User: The target is a bacterial metallopeptidase family protein, possibly one domain of it.

Target sequence: MTPEEFEKLVGKAVKSLPKFFKSKMQNVIVVIAEAPDRAQLRRFGRNLLGLYEGVPLLDRGAGYSGAMPDKITIFKNNIEERCSGVDEIEAEVRHVVMHEIAHHFGIDDDELHQKGLY

Starting nanobody, numbered sequentially along the chain: QVQLVESGGGLVQAGGSLRLSCAASGFTFSDYTMAWYRQAPGKQRELVAAIGRFPNTEYADFVKGRFTISRGNAKNTVYLQMNSLSVEDTAVYYCATLLFTEYGVAKEYWGQGTQVTVSS

Here is the predicted structure of the unmutated complex.
Amino acid sequence: MTPEEFEKLVGKAVKSLPKFFKSKMQNVIVVIAEAPDRAQLRRFGRNLLGLYEGVPLLDRGAGYSGAMPDKITIFKNNIEERCSGVDEIEAEVRHVVMHEIAHHFGIDDDELHQKGLY
Amino acid sequence: QVQLVESGGGLVQAGGSLRLSCAASGFTFSDYTMAWYRQAPGKQRELVAAIGRFPNTEYADFVKGRFTISRGNAKNTVYLQMNSLSVEDTAVYYCATLLFTEYGVAKEYWGQGTQVTVSS
């Protein structure tokens, strides 16, 4: 899909997140990259769908209000390669964002299943 | 089209000072947070300082007290005054900003960087 169509789907996916995840994103932004850069490929592998970058909120202490937020990068080409159509792309983006948030805040996969968010 | 162009880097002796500038164009400069990052060889890019529109400022712990970020909205330029430089400050310094699309997705914009080299 076009970059603009993908941006629209990412925006829709983020807006549709459960309140639990939205509450964790007050100082987190979402960005799109076509593909991982060389350093990201070396560190995380070529199938990287999303990446959270920044200091975890648990490590910042109370009252953090930085001028620069943490970010979640969504890797467009890798997501499109795994999906067949618009609906599957939107669902995969939503799952990737939730997964990156969960890992950042120390919420493991078992906890996500218990909450019905996975 | 968004452009960020850094200048003011160079060679300086330890204890010395430099002033970096970043000229910005292609967006409403006064509405957005501007930041300086740096990257030394073999290290990850790290935040140095940021300045918001109010203008609220933040500094990384390692540079607080030695560096001052400021902005000239009339000139669409953000500055980094660097004092008491040490060899550990040797890096490429990048100007950066985040703009948001109509869909709420952020886009990062980076300058090409300016080299700062501190000799002992």

All structures and effects on binding here are computed, not measured.

Is binder mutation T101N, in CDR3, better, worse or a tie?

Advisor: Worse, by prediction. Neither this design nor the start has a reliable pose, so contacts cannot explain why. The start remains the baseline.

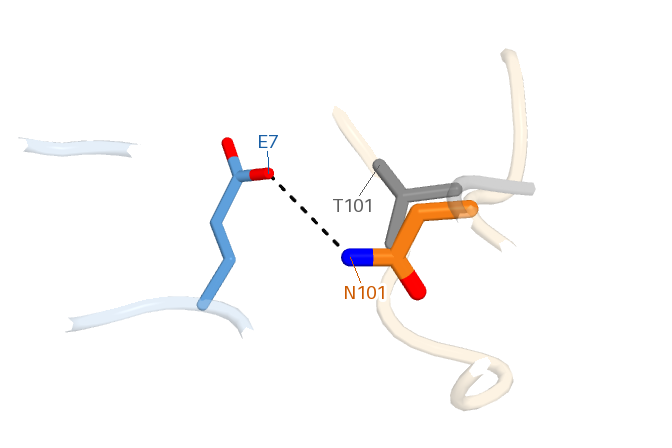
T101N near target E7, with the old side chain gray, the new one orange and target residues blue. Throughout, dashed lines are the polar contacts of just the one model drawn; the text goes by what most predictions agree on, which may be fewer bonds.

User: Does A106W, in CDR3, enhance binding?

Advisor: No, it reduces predicted binding. Tryptophan adds much bulk, but the binder's placement stays too uncertain to identify a cause.

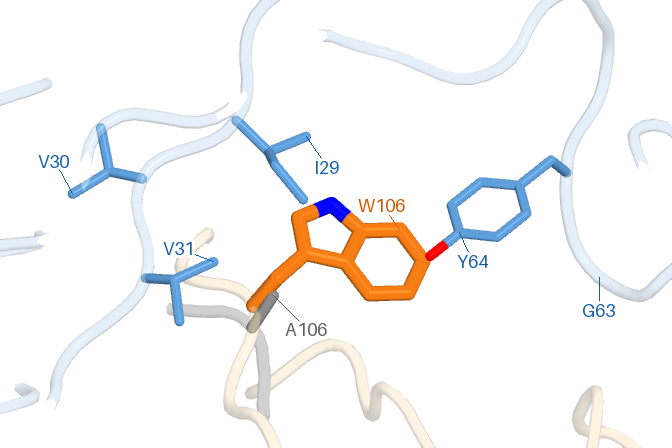
A106W near target I29, V30 and V31.

User: Is T101Q with K107E an improvement on the baseline?

Advisor: No, a predicted step backward. The pair lengthens one polar CDR3 side chain and reverses another's charge, without settling the pose.

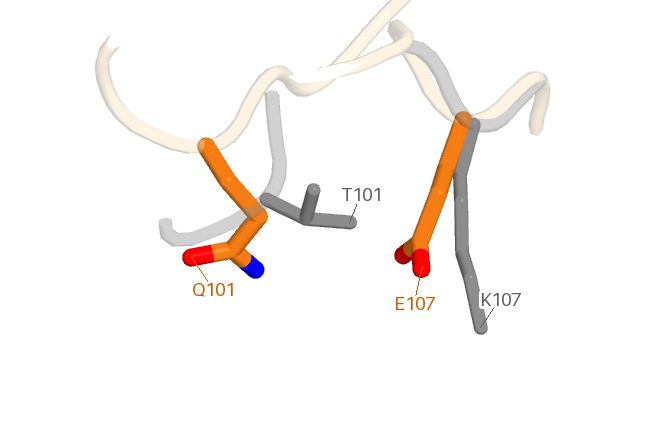
T101Q and K107E, with the old binder overlaid on the new pose and no target residue near enough to draw.

User: How would you tag Y103F with V105Q: better, worse or tie?

Advisor: Worse, as modelled. CDR3 loses a hydroxyl and trades a hydrophobic side chain for an amide, with no dependable contacts to interpret.

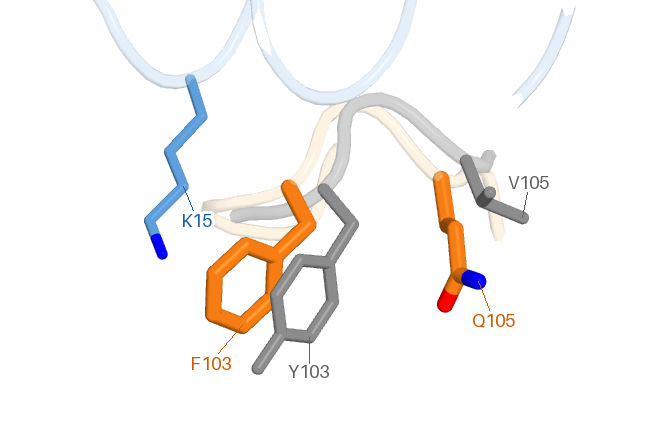
Y103F and V105Q near target K15, with the old binder overlaid on the new pose.

User: Does E102Y with Y103H strengthen binding?

Advisor: No, predicted binding weakens. CDR3 gives up a negative charge and gains a histidine, but where it sits remains unresolved.

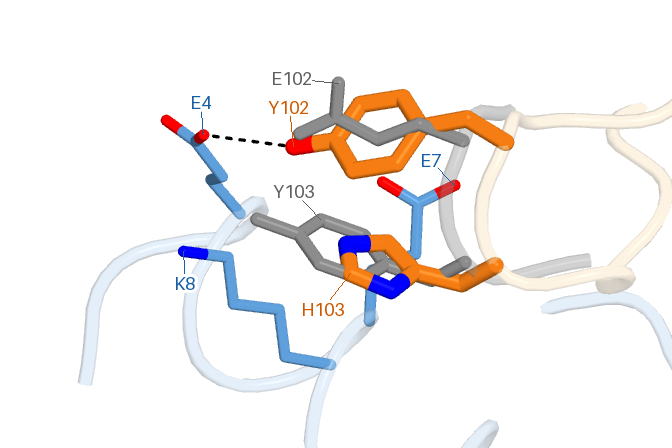
E102Y and Y103H near target E4, E7 and K8.

User: Does E58S, in CDR2, improve on the baseline?

Advisor: No, the two are predicted to be roughly equal. Neither glutamate nor the smaller, neutral serine gives a trustworthy pose, and the baseline is still the start.

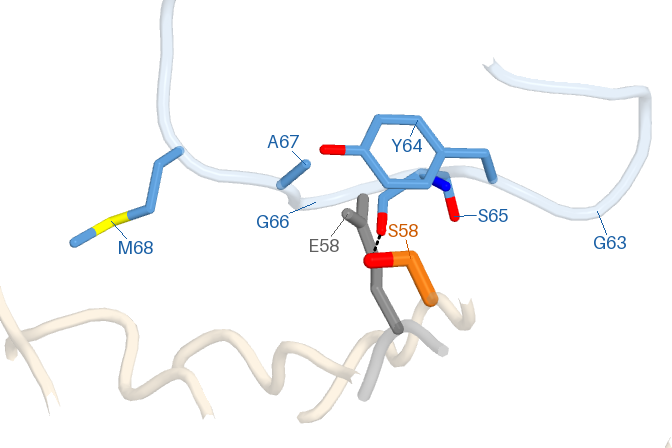
E58S beside the target loop from G63 to M68.

User: Is E58Y with A106H better, worse or a tie?

Advisor: Worse, the prediction says. Adding rings to CDR2 and CDR3 leaves the docking uncertain and the loss unexplained.

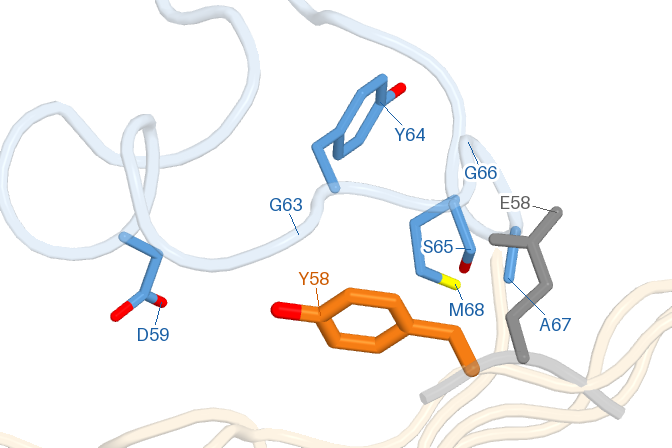
E58Y near target D59 and G63 through M68.

User: Does Y103H with V105I enhance binding?

Advisor: Yes, it enhances predicted binding, and both mutations enter the baseline. A defined pose emerges, with binder H103 against target helix residues E7 and K8. Binder I105 touches target E7 and V10 on the helix and V30 and I32 on a strand.

Isoleucine's extra carbon may fill this largely hydrophobic patch better. Still, neither mutation appears alone, and Y103H is also part of the losing pair with E102Y.

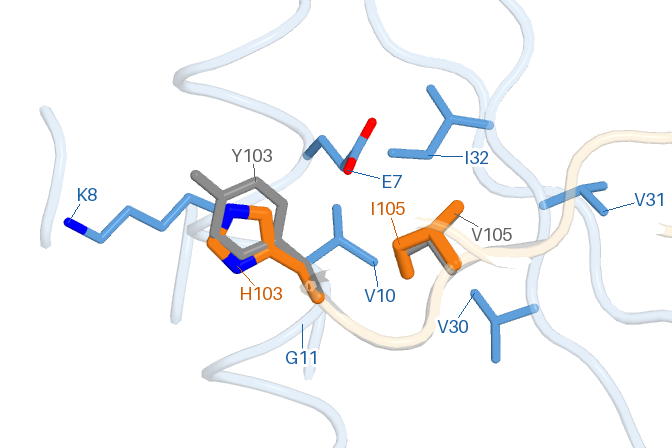
Y103H and V105I near target E7, K8, V10, V30 and I32.

User: Is T101K with H103E an improvement?

Advisor: No, a large predicted step backward. In the baseline, binder T101 hydrogen-bonds to target E7, and binder H103 rests on target E7 and K8. The variant loses its defined pose. Lysine may be too long to replace threonine, or the new glutamate may repel target E7.

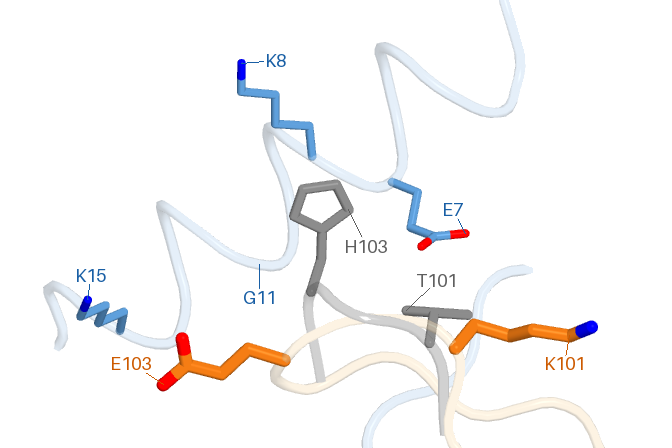
T101K and H103E overlaid on the earlier design's pose, near target E7, K8, G11 and K15.

User: Which tag fits L98Y, in CDR3: better, worse or tie?

Advisor: Better, by a large predicted margin, so Y98 joins the baseline. Like leucine, it contacts target I29, M68 and P69, but the pose shifts. Binder T33 gains a hydrogen bond to the backbone of target A67, while binder A50 and N56 meet target M68 and A67, respectively. Binder Y37 loses contact with target M68.

The broader ring plausibly reseats the nanobody so that CDR1 and CDR2 engage this target loop more closely.

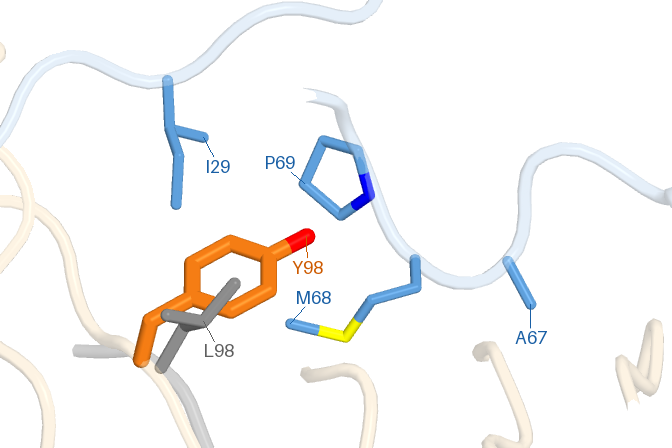
L98Y near target I29, A67, M68 and P69.

User: Does Y98G strengthen binding?

Advisor: No, predicted binding falls sharply. The ring lying against target I29, M68 and P69 is gone, and the pose becomes uncertain. This suggests that the side chain is an anchor, though glycine's flexibility may also unsettle CDR3.

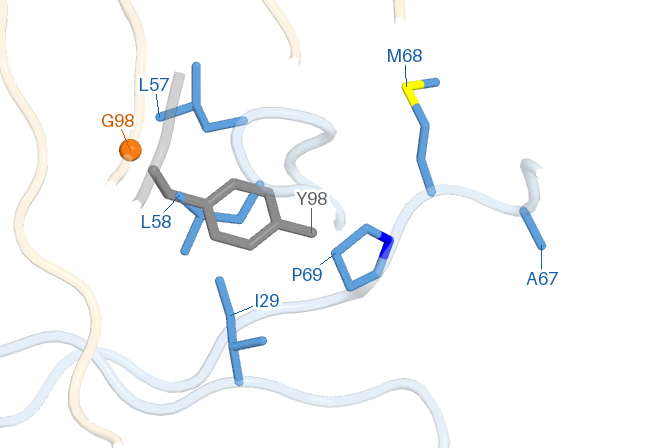
Y98G near target I29, L57, L58, M68 and P69.

User: Does P55G with Y98L improve on the baseline?

Advisor: No, it is a large setback in the prediction. Binder position 55, in CDR2, has no persistent target contact either way. Leucine still touches target I29, M68 and P69, but the pose moves. Binder T33 loses its hydrogen bond, and binder L47 and A50 leave target M68, although binder D61 reaches target G63.

This largely mirrors L98Y, so losing the ring probably matters, while the effect of P55G is unknown.

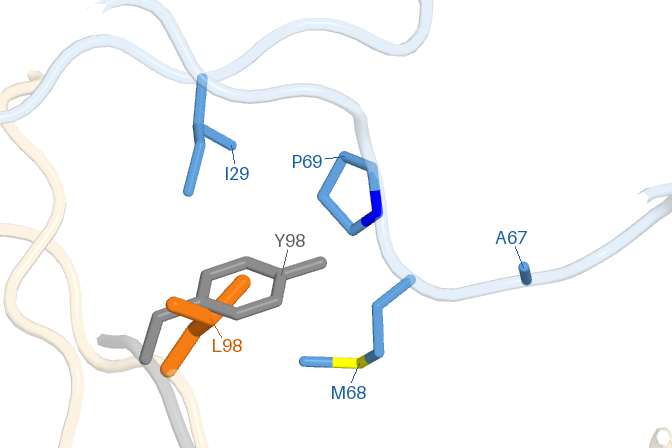
Y98L near target I29, A67, M68 and P69.

User: Better, worse or tie for E58H with T101V?

Advisor: Far worse, as computed, with no reliable pose left. Baseline E58 touches target Y64 and hydrogen-bonds to the backbone of target G66, A67 and M68, which histidine may be unable to reproduce. Valine resembles threonine in shape but lacks the hydroxyl for bonding to target E7. Either change could be responsible.

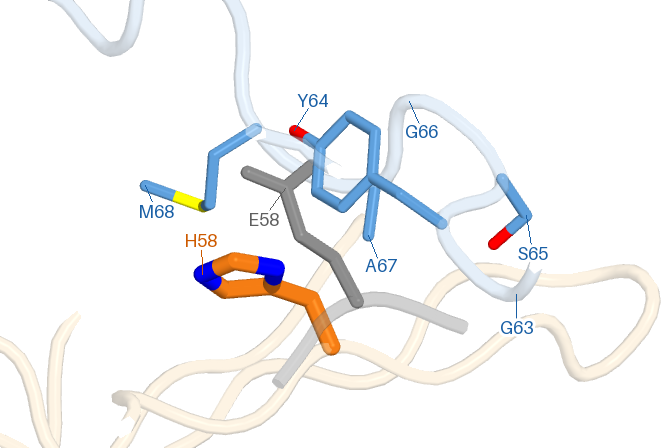
E58H beside target G63 through M68.

User: Does E102K with A106F enhance binding?

Advisor: No, it greatly reduces predicted binding, even though K102 replaces a like-charge encounter with target E4 by a salt bridge. Binder F106 keeps alanine's contact with target I29 and its backbone hydrogen bond to target V30.

Elsewhere, binder Y98 trades target P69 for K71, binder F100 leaves target I29, and binder I105 leaves target G11. Phenylalanine's bulk may disturb its neighbours, but the two mutations cannot be separated. A new salt bridge does not guarantee a better design.

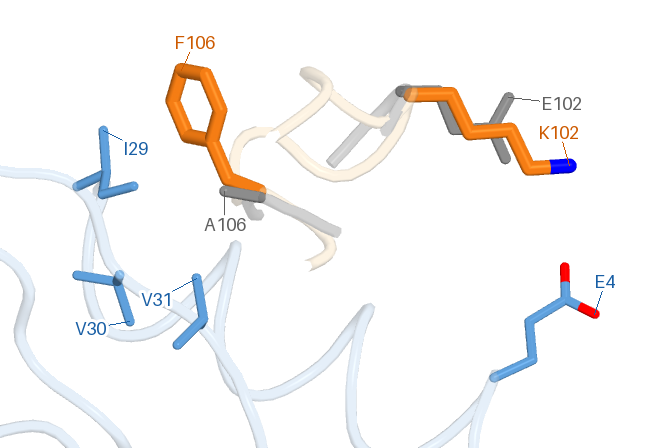
E102K and A106F near target E4, I29, V30 and V31.

User: Is N56R with E102Y an improvement?

Advisor: No, a predicted step backward. Arginine loses asparagine's contact with target A67. Tyrosine removes the negative charge near target E4 but finds no lasting partner. The lost contact may outweigh any relief from repulsion.

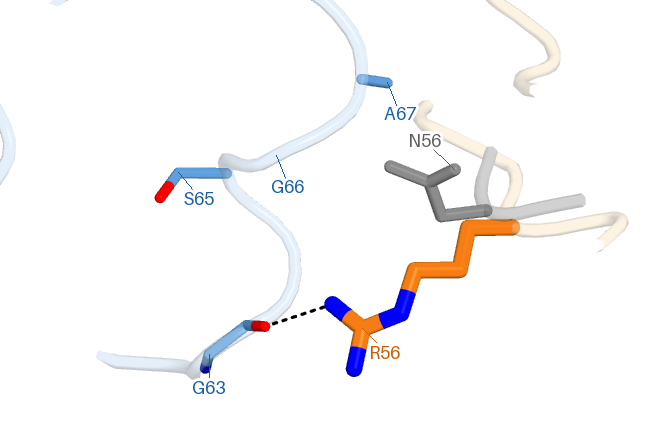
N56R near target G63, S65, G66 and A67.

User: How does E58D with L99V rate: better, worse or tie?

Advisor: Better in the prediction, and both mutations are kept. Binder D58 retains contact with target Y64 and adds target L57 and S65. Its hydrogen bonds move from the target backbone at G66, A67 and M68 to that at S65, G66 and A67, plus the S65 side chain. Binder N56 also gains a hydrogen bond to target S65, while binder L47 and A50 lose target M68.

The shorter acid may draw CDR2 closer to this loop. Binder position 99 has no consistent contact before or after, though an indirect contribution remains possible.

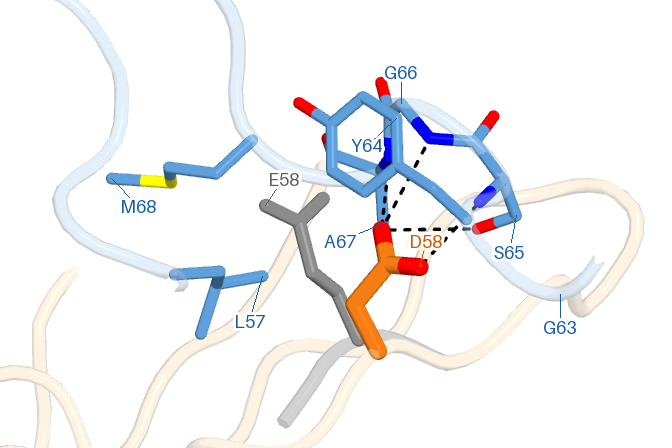
E58D near target L57 and G63 through M68.

User: Does N56Y with I105Y strengthen binding?

Advisor: No, predicted binding is much weaker, and the pose is no longer dependable. Baseline N56 hydrogen-bonds to target S65 and touches target A67, while binder I105 nestles among target E7, V10, G11, V30 and I32. Tyrosine may be too large for either site.

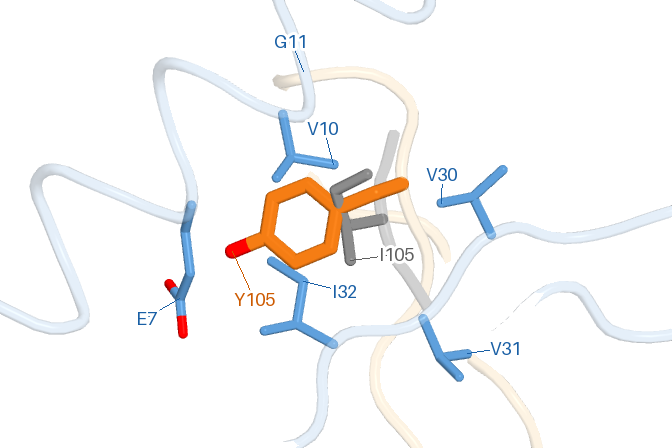
I105Y near target E7, V10, G11, V30 and I32.

User: Which design is best overall?

Advisor: The one carrying E58D, L98Y, L99V, Y103H and V105I. It is predicted to be far better than the start, with a confidently modelled interface.

Final sequence: QVQLVESGGGLVQAGGSLRLSCAASGFTFSDYTMAWYRQAPGKQRELVAAIGRFPNTDYADFVKGRFTISRGNAKNTVYLQMNSLSVEDTAVYYCATYVFTEHGIAKEYWGQGTQVTVSS

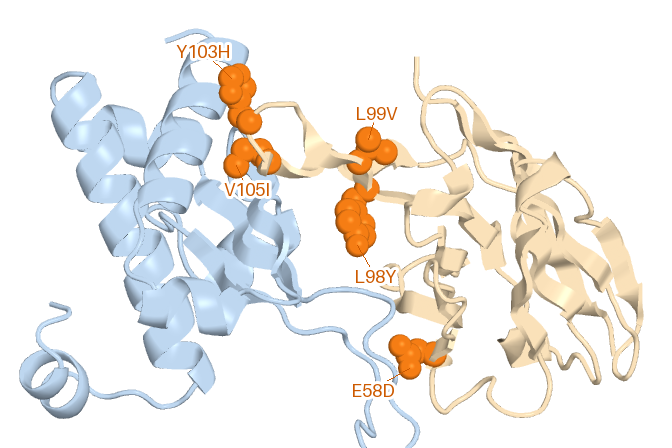
The final complex, with the target pale blue, the binder pale orange and side chains that differ from the start as orange spheres.

User: What does this target want from a binder?

Advisor: The predictions most clearly favor tyrosine at binder position 98, against target I29, M68 and P69. Single mutations show it far ahead of both leucine and glycine.

With less certainty, because the mutations come in pairs, they favor short polar side chains, binder N56 and D58, along the target loop from S65 to A67. In CDR3 they favor the hydroxyl of T101 and the ring of H103 beside target E7, with aliphatic I105 between helix and strand.

Supporting contacts include hydrogen bonds from binder T33 and the backbone of binder A106 to the target backbone at A67 and V30, respectively. Binder K107 and E108 form salt bridges with target E7 and K71.

The predictions argue against shrinking binder Y98 and, more tentatively, against bulky residues at binder positions 56 and 106, rings at 58 and 105, or replacing T101. They favor preserving close fit over adding a matching charge at its expense.